# Mutating a nanobody against an antibiotic biosynthesis monooxygenase

The target is an antibiotic biosynthesis monooxygenase from Pikeienuella, possibly a single domain of it.

Target sequence: MIVITGEIEFHPEDAWPAMSAALAMMESSAAEDGCFVYRFYADILNPRRFRVYEEWRDEAALQAHFRSPHMAVFQEKLGKLRVLDRRLYRMSVDVVASLGAGAGGV

Starting nanobody, numbered sequentially along the chain: EVQLVESGGGLVQAGGSLRLSCVASGITSSLDLAAWYRQPPGNERDWVATISGDVTDYADSVKGRFTVSRDNAKNTLYLQMNSLEPEDTATYYCWDYGNLIWGQGTLVTVSS

Predicted starting complex, target first:
Amino acid sequence: MIVITGEIEFHPEDAWPAMSAALAMMESSAAEDGCFVYRFYADILNPRRFRVYEEWRDEAALQAHFRSPHMAVFQEKLGKLRVLDRRLYRMSVDVVASLGAGAGGV
Amino acid sequence: EVQLVESGGGLVQAGGSLRLSCVASGITSSLDLAAWYRQPPGNERDWVATISGDVTDYADSVKGRFTVSRDNAKNTLYLQMNSLEPEDTATYYCWDYGNLIWGQGTLVTVSS
Repeated sequence: MIVITGEIEFHPEDAWPAMSAALAMMESSAAEDGCFVYRFYADILNPRRFRVYEEWRDEAALQAHFRSPHMAVFQEKLGKLRVLDRRLYRMSVDVVASLGAGAGGV
Repeated sequence: EVQLVESGGGLVQAGGSLRLSCVASGITSSLDLAAWYRQPPGNERDWVATISGDVTDYADSVKGRFTVSRDNAKNTLYLQMNSLEPEDTATYYCWDYGNLIWGQGTLVTVSS
């Protein structure tokens, strides 16, 4: 499993178009085969800063995401926005375990 | 500040070859997930090739003719273009997924 996560901060004047682009991208990406999670979260202390969190089954699923029509639309929208800060990381994940189930959980 | 700078474009005859480079500066991470796109004159930007780690993928129209590669030591993404056709005429852009940024583009013109 591959995790992509990081933060993106937009210029204050671009906050609404940035949120609109993020919403459209999140909705389309969640429908992709091999996408387990695709979410943007606004920072409570600075709503112009978003954390993206993505979970992908494998490299093939991630590459299909890259070539998708909604990725091209998102990239075009981002090209019109003023990004003040961006930092994304890729992680390879071998084990996922629930912490919320407790001893008797199923 | 993060910047992507493409180079290596130019005029070439059909059947010829070019090698494009995309140099990243100000990046704190490698070009681990990156792509080449192209915009033909008067048309939309089209996906060409993706590199993710060591895995590559190509648009059907360039498969077998184009090769994407990366040199991590130089923070550089390459596109080797062979057997060029007039339909390959476009401005070529690199995209870095990790930094969500485009390069400025480099023009490739393929004459018949």

All structures and binding effects here are computed predictions, not experimental measurements.

## 1. L33I+N99Y

The predicted effect of L33I+N99Y on binding, judged against the starting nanobody, is an improvement. In CDR1, isoleucine keeps the leucine's contact with target F66 and trades target L62 for R90. In CDR3, asparagine offered a backbone hydrogen bond to target R86, whereas tyrosine lies against R86 and R87 and hydrogen-bonds to the latter. Aromatic rings suit arginine's long, flat-ended side chain, though either mutation could be responsible. This variant becomes the working design.

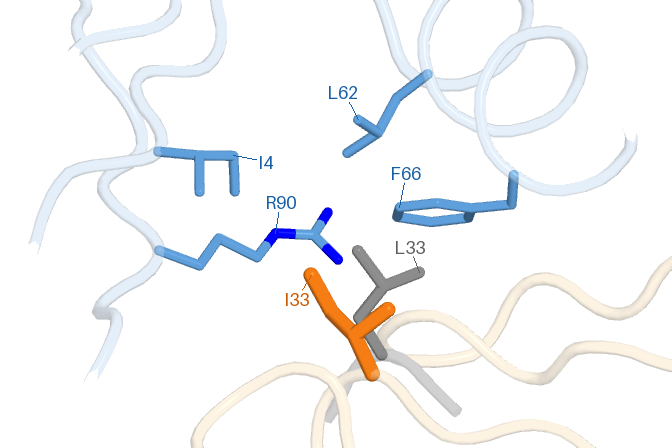
L33I near target I4, L62, F66 and R90, with the old side chain gray, the new one orange and target residues blue. The close-ups each come from a single predicted structure, whose polar contacts are dashed; some don't hold up in repeat predictions, and the text doesn't count them.

## 2. T50V+Y99K

Bearing T50V+Y99K, the nanobody is predicted to bind much less strongly. It has no reliable modelled position, so its new contacts are unknown. Valine removes the hydroxyl from a CDR2 threonine that rests against target F66, while lysine puts a positive charge where the tyrosine met target R86 and R87. Both mutations are dropped.

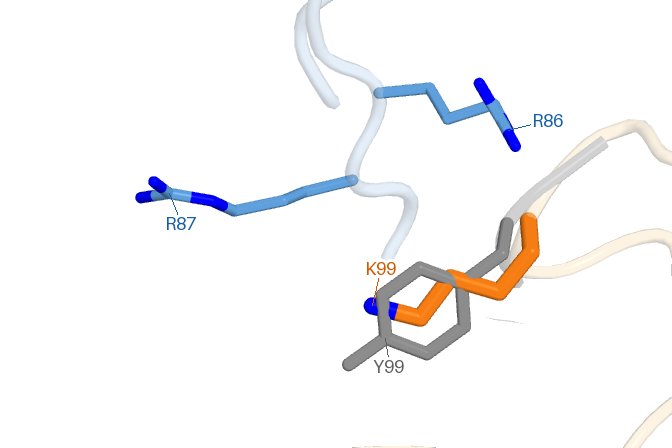
Y99K beside target R86 and R87.

## 3. G53L+Y99G

I'd call G53L+Y99G a predicted loser for binding, and the complex can't be modelled with confidence. Leucine adds bulk at a CDR2 glycine that only grazes target R90, and glycine at 99 removes the ring that met target R86 and R87. Crowding or lost packing could explain it. The working design stays.

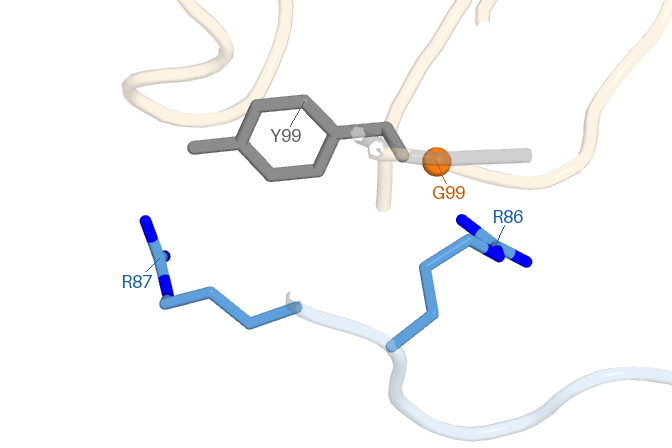
Y99G beside target R86 and R87.

## 4. S52G

The computed effect of S52G, relative to the working design, is a large reduction in binding. The CDR2 serine hydrogen-bonds to target E59 and R90, a job that suits a hydroxyl, which can both donate and accept. Glycine has no such group and may also loosen the loop. No dependable binding geometry emerges, and the serine is kept.

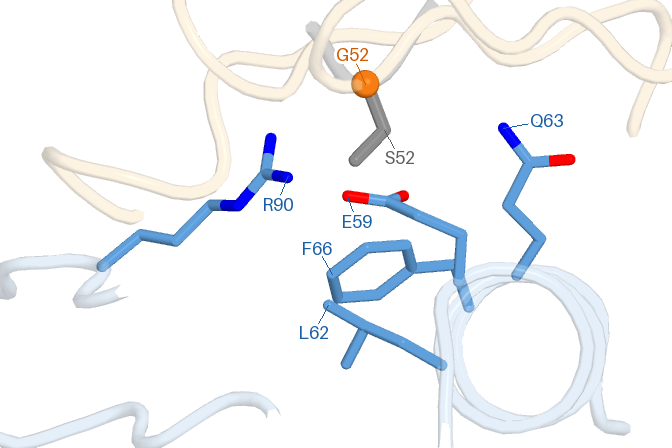
S52G among target E59, L62, Q63, F66 and R90.

## 5. Y99K

With Y99K alone, the nanobody is expected to bind less strongly, and its placement is again uncertain. Losing the ring and bringing a positive charge near target R86 and R87 are both plausible costs. The drop is smaller than in variant 2, which suggests that T50V added harm there. The tyrosine stays.

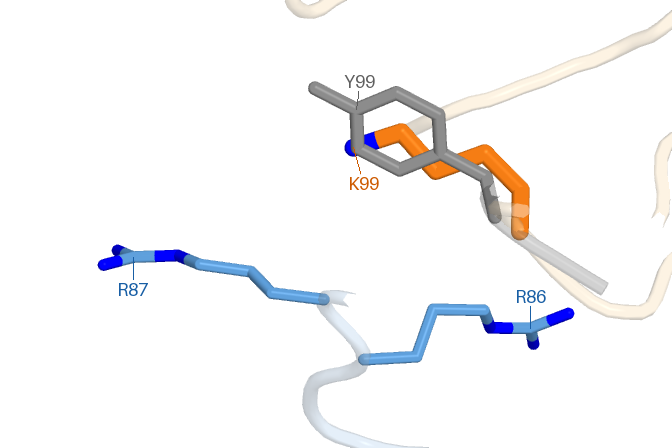
Y99K on its own, next to target R86 and R87.

## 6. A35W

I'd call A35W a big winner for predicted binding. The CDR1 alanine made no consistent contact with the target. Tryptophan reaches target F66 and M71 and hydrogen-bonds to the F66 backbone, so it probably fills unused space with a ring that offers both hydrophobic surface and a donor.

The surrounding interface adjusts. Nanobody V2 and I27 now meet target R86, and nanobody Y37 meets target A72. In exchange, nanobody Y97 leaves target M71, G98 loses its backbone hydrogen bond with target L88, and Y99 stops packing against target R86. The working design is now L33I+A35W+N99Y.

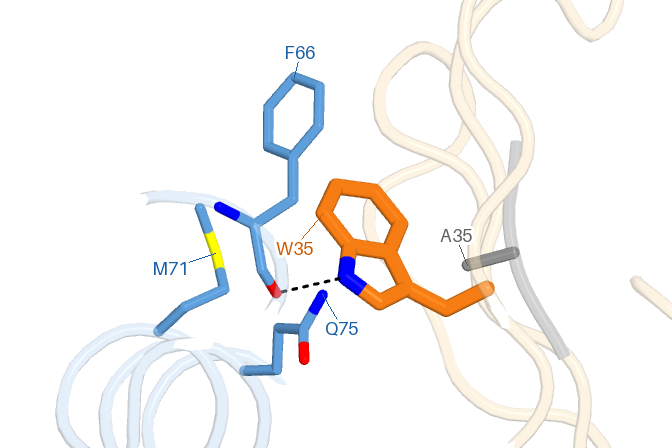
A35W with target F66, M71 and Q75.

## 7. D32F+G98L

The modelled effect of D32F+G98L is a large reduction in binding, with no trustworthy structure to inspect. Phenylalanine cannot form the salt bridge that the CDR1 aspartate makes with target R90. Leucine enlarges a CDR3 glycine that only brushes target R86 and may restrict the loop. Their shares can't be separated, and neither is kept.

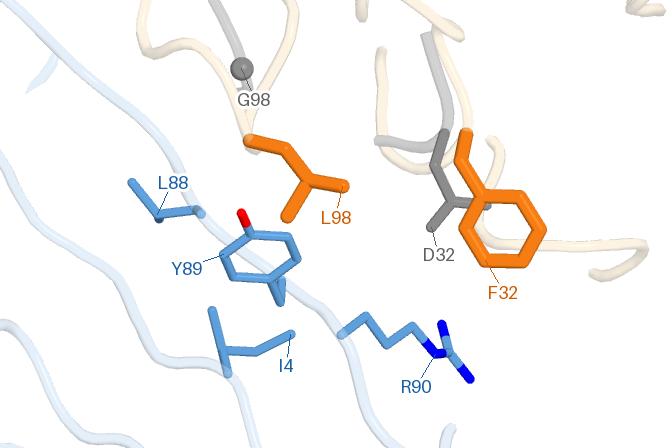
G98L and D32F near target I4, L88, Y89 and R90.

## 8. S52D+G98R

Carrying S52D+G98R, the nanobody is predicted to bind far more weakly, and the model cannot place it reliably. The serine that bonded to target E59 and R90 and touched F66 becomes an acid, while the glycine near target R86 becomes a bulky base. Each may face a like charge. The working design is unchanged.

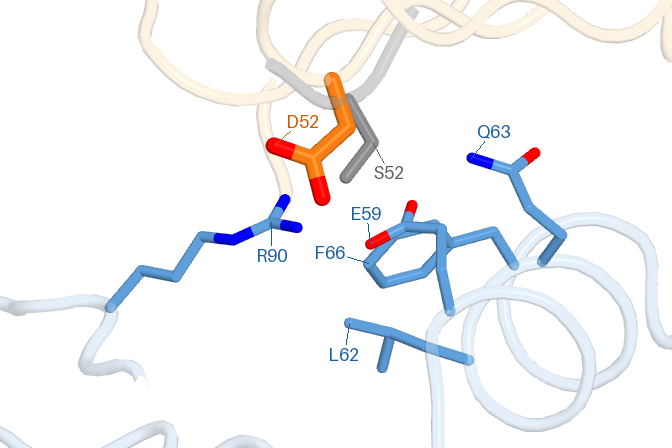
S52D near target E59, L62, Q63, F66 and R90, with the variant superimposed on the earlier design's pose.

## 9. W95S+Y97I

I'd call W95S+Y97I a heavy loser for predicted binding. In CDR3, W95 lies against target Q75 and L78, while Y97 contacts target I4 and hydrogen-bonds to E54. The variant's structure is too uncertain to read, but serine covers far less surface than tryptophan, and isoleucine lacks tyrosine's hydroxyl. Both aromatics are retained.

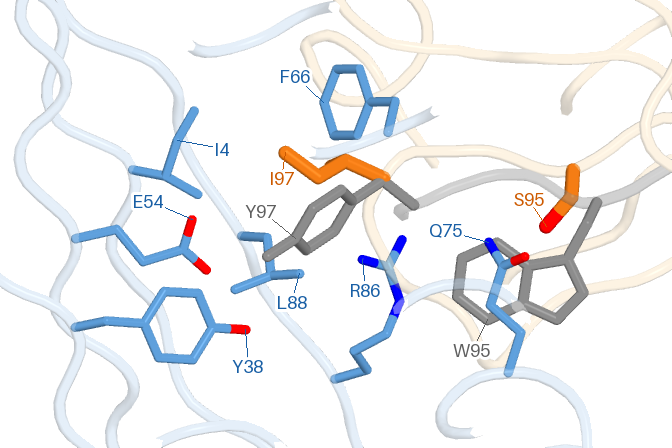
Y97I and W95S with target I4, Y38, E54, F66, Q75, R86 and L88.

## 10. G98Y

The predicted effect of G98Y on binding is a reduction. Where glycine scarcely reached target R86, tyrosine settles against R86 and L88, but nanobody I27 loses its contact with R86. New contacts need not mean a net gain. Every larger residue tried at 98 belongs to a poorer variant, so the loop may need glycine's size or flexibility, and glycine stays.

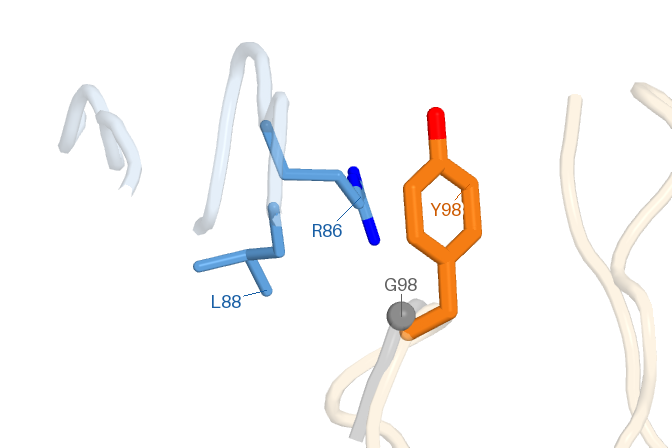
G98Y beside target R86 and L88.

## 11. S52D

With S52D alone, the nanobody is expected to bind much less strongly. Aspartate keeps the contact with target F66, hydrogen-bonds to Q63 and forms a salt bridge with R90, but it sits close to the negative E59, serine's former partner. Nanobody L100 gains target L78, while nanobody D32 loses its salt bridge to R90, and V2 and I27 leave target R86. Repulsion and these losses probably outweigh the gains, so the mutation is dropped.

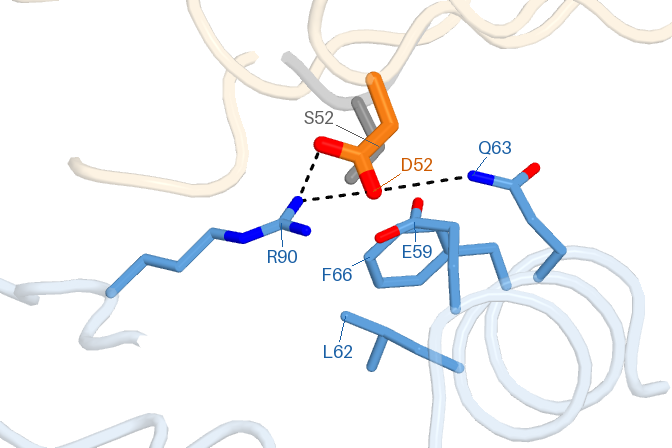
S52D among target E59, L62, Q63, F66 and R90.

## 12. S52T+Y97E

I'd call S52T+Y97E a loser by a wide margin in predicted binding. Threonine still touches target F66, but hydrogen-bonds to Q63 instead of E59 and R90. Glutamate abandons the tyrosine's partners, target I4 and E54, for a salt bridge and a backbone hydrogen bond with R86. Nanobody L100 picks up target V83, while the V2, I27 and D32 contacts disappear again. Either mutation could be the larger cost, and neither is carried forward.

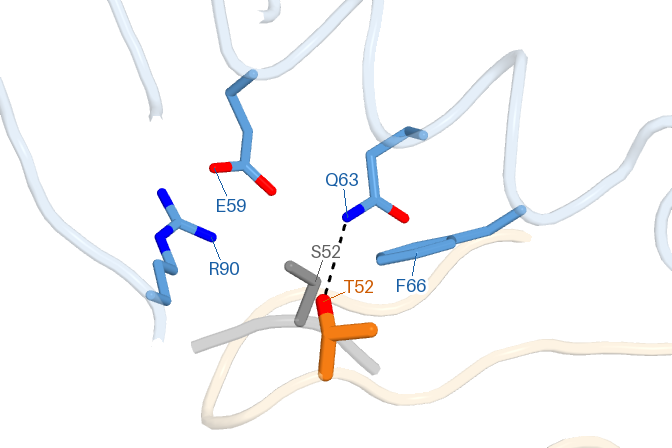
S52T with target E59, Q63, F66 and R90.

## 13. I101L

The computed effect of I101L on binding is about neutral. Both side chains only skim target R86 from this CDR3 position, so exchanging similar hydrophobic shapes probably matters little. The working design keeps isoleucine.

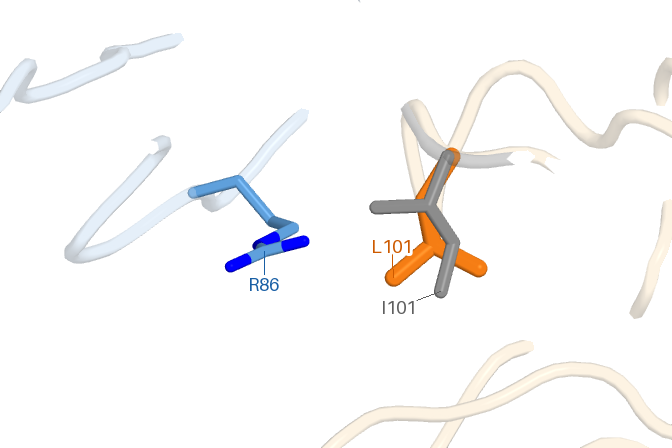
I101L near target R86.

## 14. Y97S+Y99E

Bearing Y97S+Y99E, the nanobody is predicted to bind far less strongly. Serine gives up target I4 and E54 and hardly reaches L88. Glutamate might seem a natural partner for target R86, yet it only grazes it, and position 99 loses its backbone hydrogen bond there. Nanobody L100 and W102 gain target V83 and E76 respectively, but the V2, I27 and D32 contacts go. Both tyrosines stay.

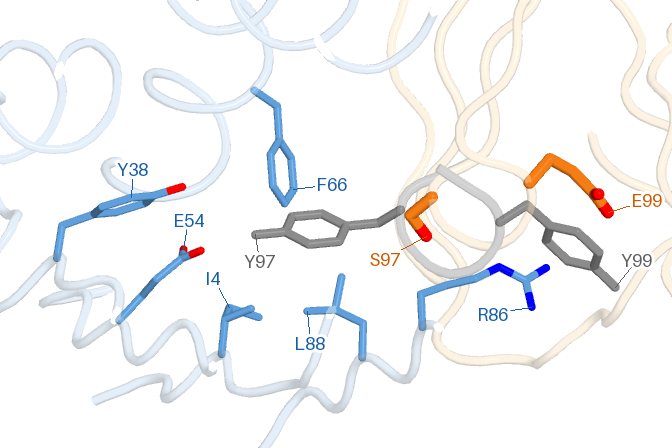
Y97S and Y99E with target I4, Y38, E54, F66, R86 and L88.

## 15. I33L+Y99N

I'd call I33L+Y99N a predicted loser for binding. It undoes variant 1 with W35 present, so the original pair still appears to help. Leucine touches target F66 just as isoleucine does, while asparagine loses the backbone hydrogen bond to target R86, and nanobody G98 makes one instead. The V2, I27 and D32 contacts are lost once more. Their disappearance after such different mutations hints at a shift of the whole nanobody. The reversal is discarded.

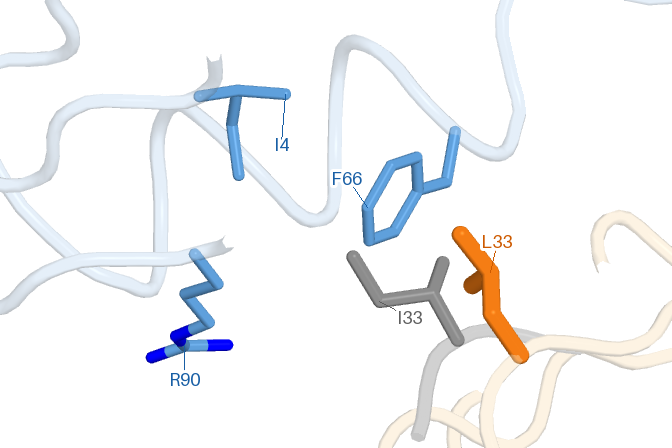
I33L near target I4, F66 and R90.

## 16. Y97D

The modelled effect of Y97D on binding is a reduction. Like glutamate before it, aspartate leaves target I4 and E54 to form a salt bridge and a backbone hydrogen bond with R86. Nanobody W95, L100 and W102 gain target G79, V83 and E76 respectively, while V2, I27 and D32 lose their partners. The new ion pair apparently cannot replace a ring that joins hydrophobic contact to a well-placed hydroxyl, and the tyrosine stays.

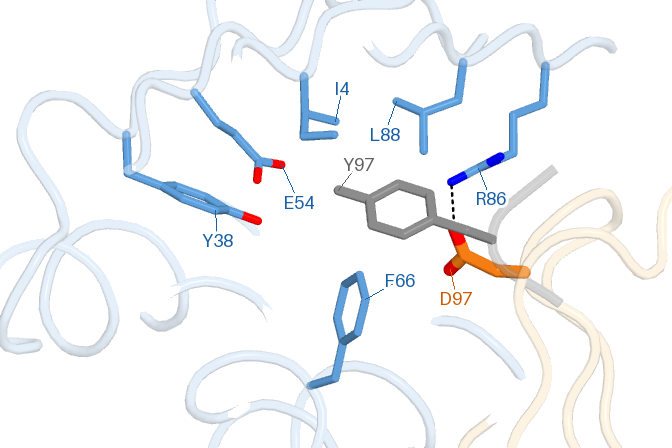
Y97D with target I4, Y38, E54, F66, R86 and L88.

## What the predictions favor

The best design is variant 6, L33I+A35W+N99Y. It is predicted to bind far better than the starting nanobody, through a confidently modelled interface.

Final sequence: EVQLVESGGGLVQAGGSLRLSCVASGITSSLDIAWWYRQPPGNERDWVATISGDVTDYADSVKGRFTVSRDNAKNTLYLQMNSLEPEDTATYYCWDYGYLIWGQGTLVTVSS

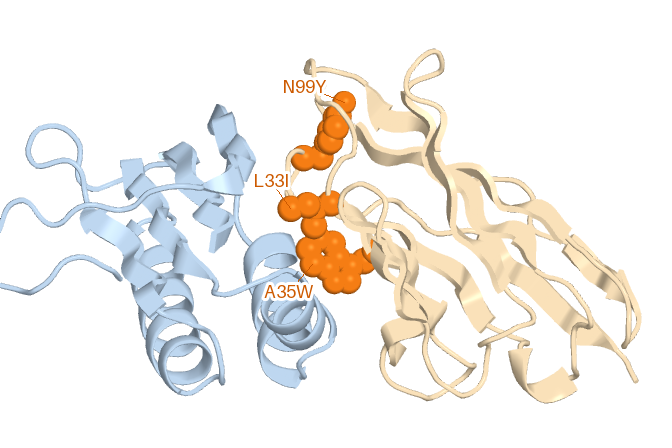
The final complex, with the target pale blue, the nanobody pale orange and the side chains that differ from the start shown as orange spheres.

The predictions favor covering the target's helical surface with large aromatics. Nanobody W35, the clearest single gain, meets target F66 and M71, with I33 and T50 also against F66. Nanobody Y37, W95 and W102 surround target Q75. On the target's strands, the favored arrangement has nanobody Y97 reaching I4 and E54, L100 against I8, R86 and L88, and V2, I27 and the Y99 backbone meeting R86. Tyrosine is the best residue tried at 99, although its final contacts don't fully explain why.

Polar groups need precise placement. The models favor a small, neutral serine at nanobody position 52, between target E59 and R90. They also retain salt bridges from nanobody D32, R45 and D57 to target R90, E76 and R67, of which only D32 was mutated, and never alone.

The predictions argue against an acid or glycine at nanobody position 52, bulk at 98, lysine at 99, and trading the tyrosine at 97 for a salt bridge. For this target, a new contact appears worthwhile only when it costs little of the existing fit.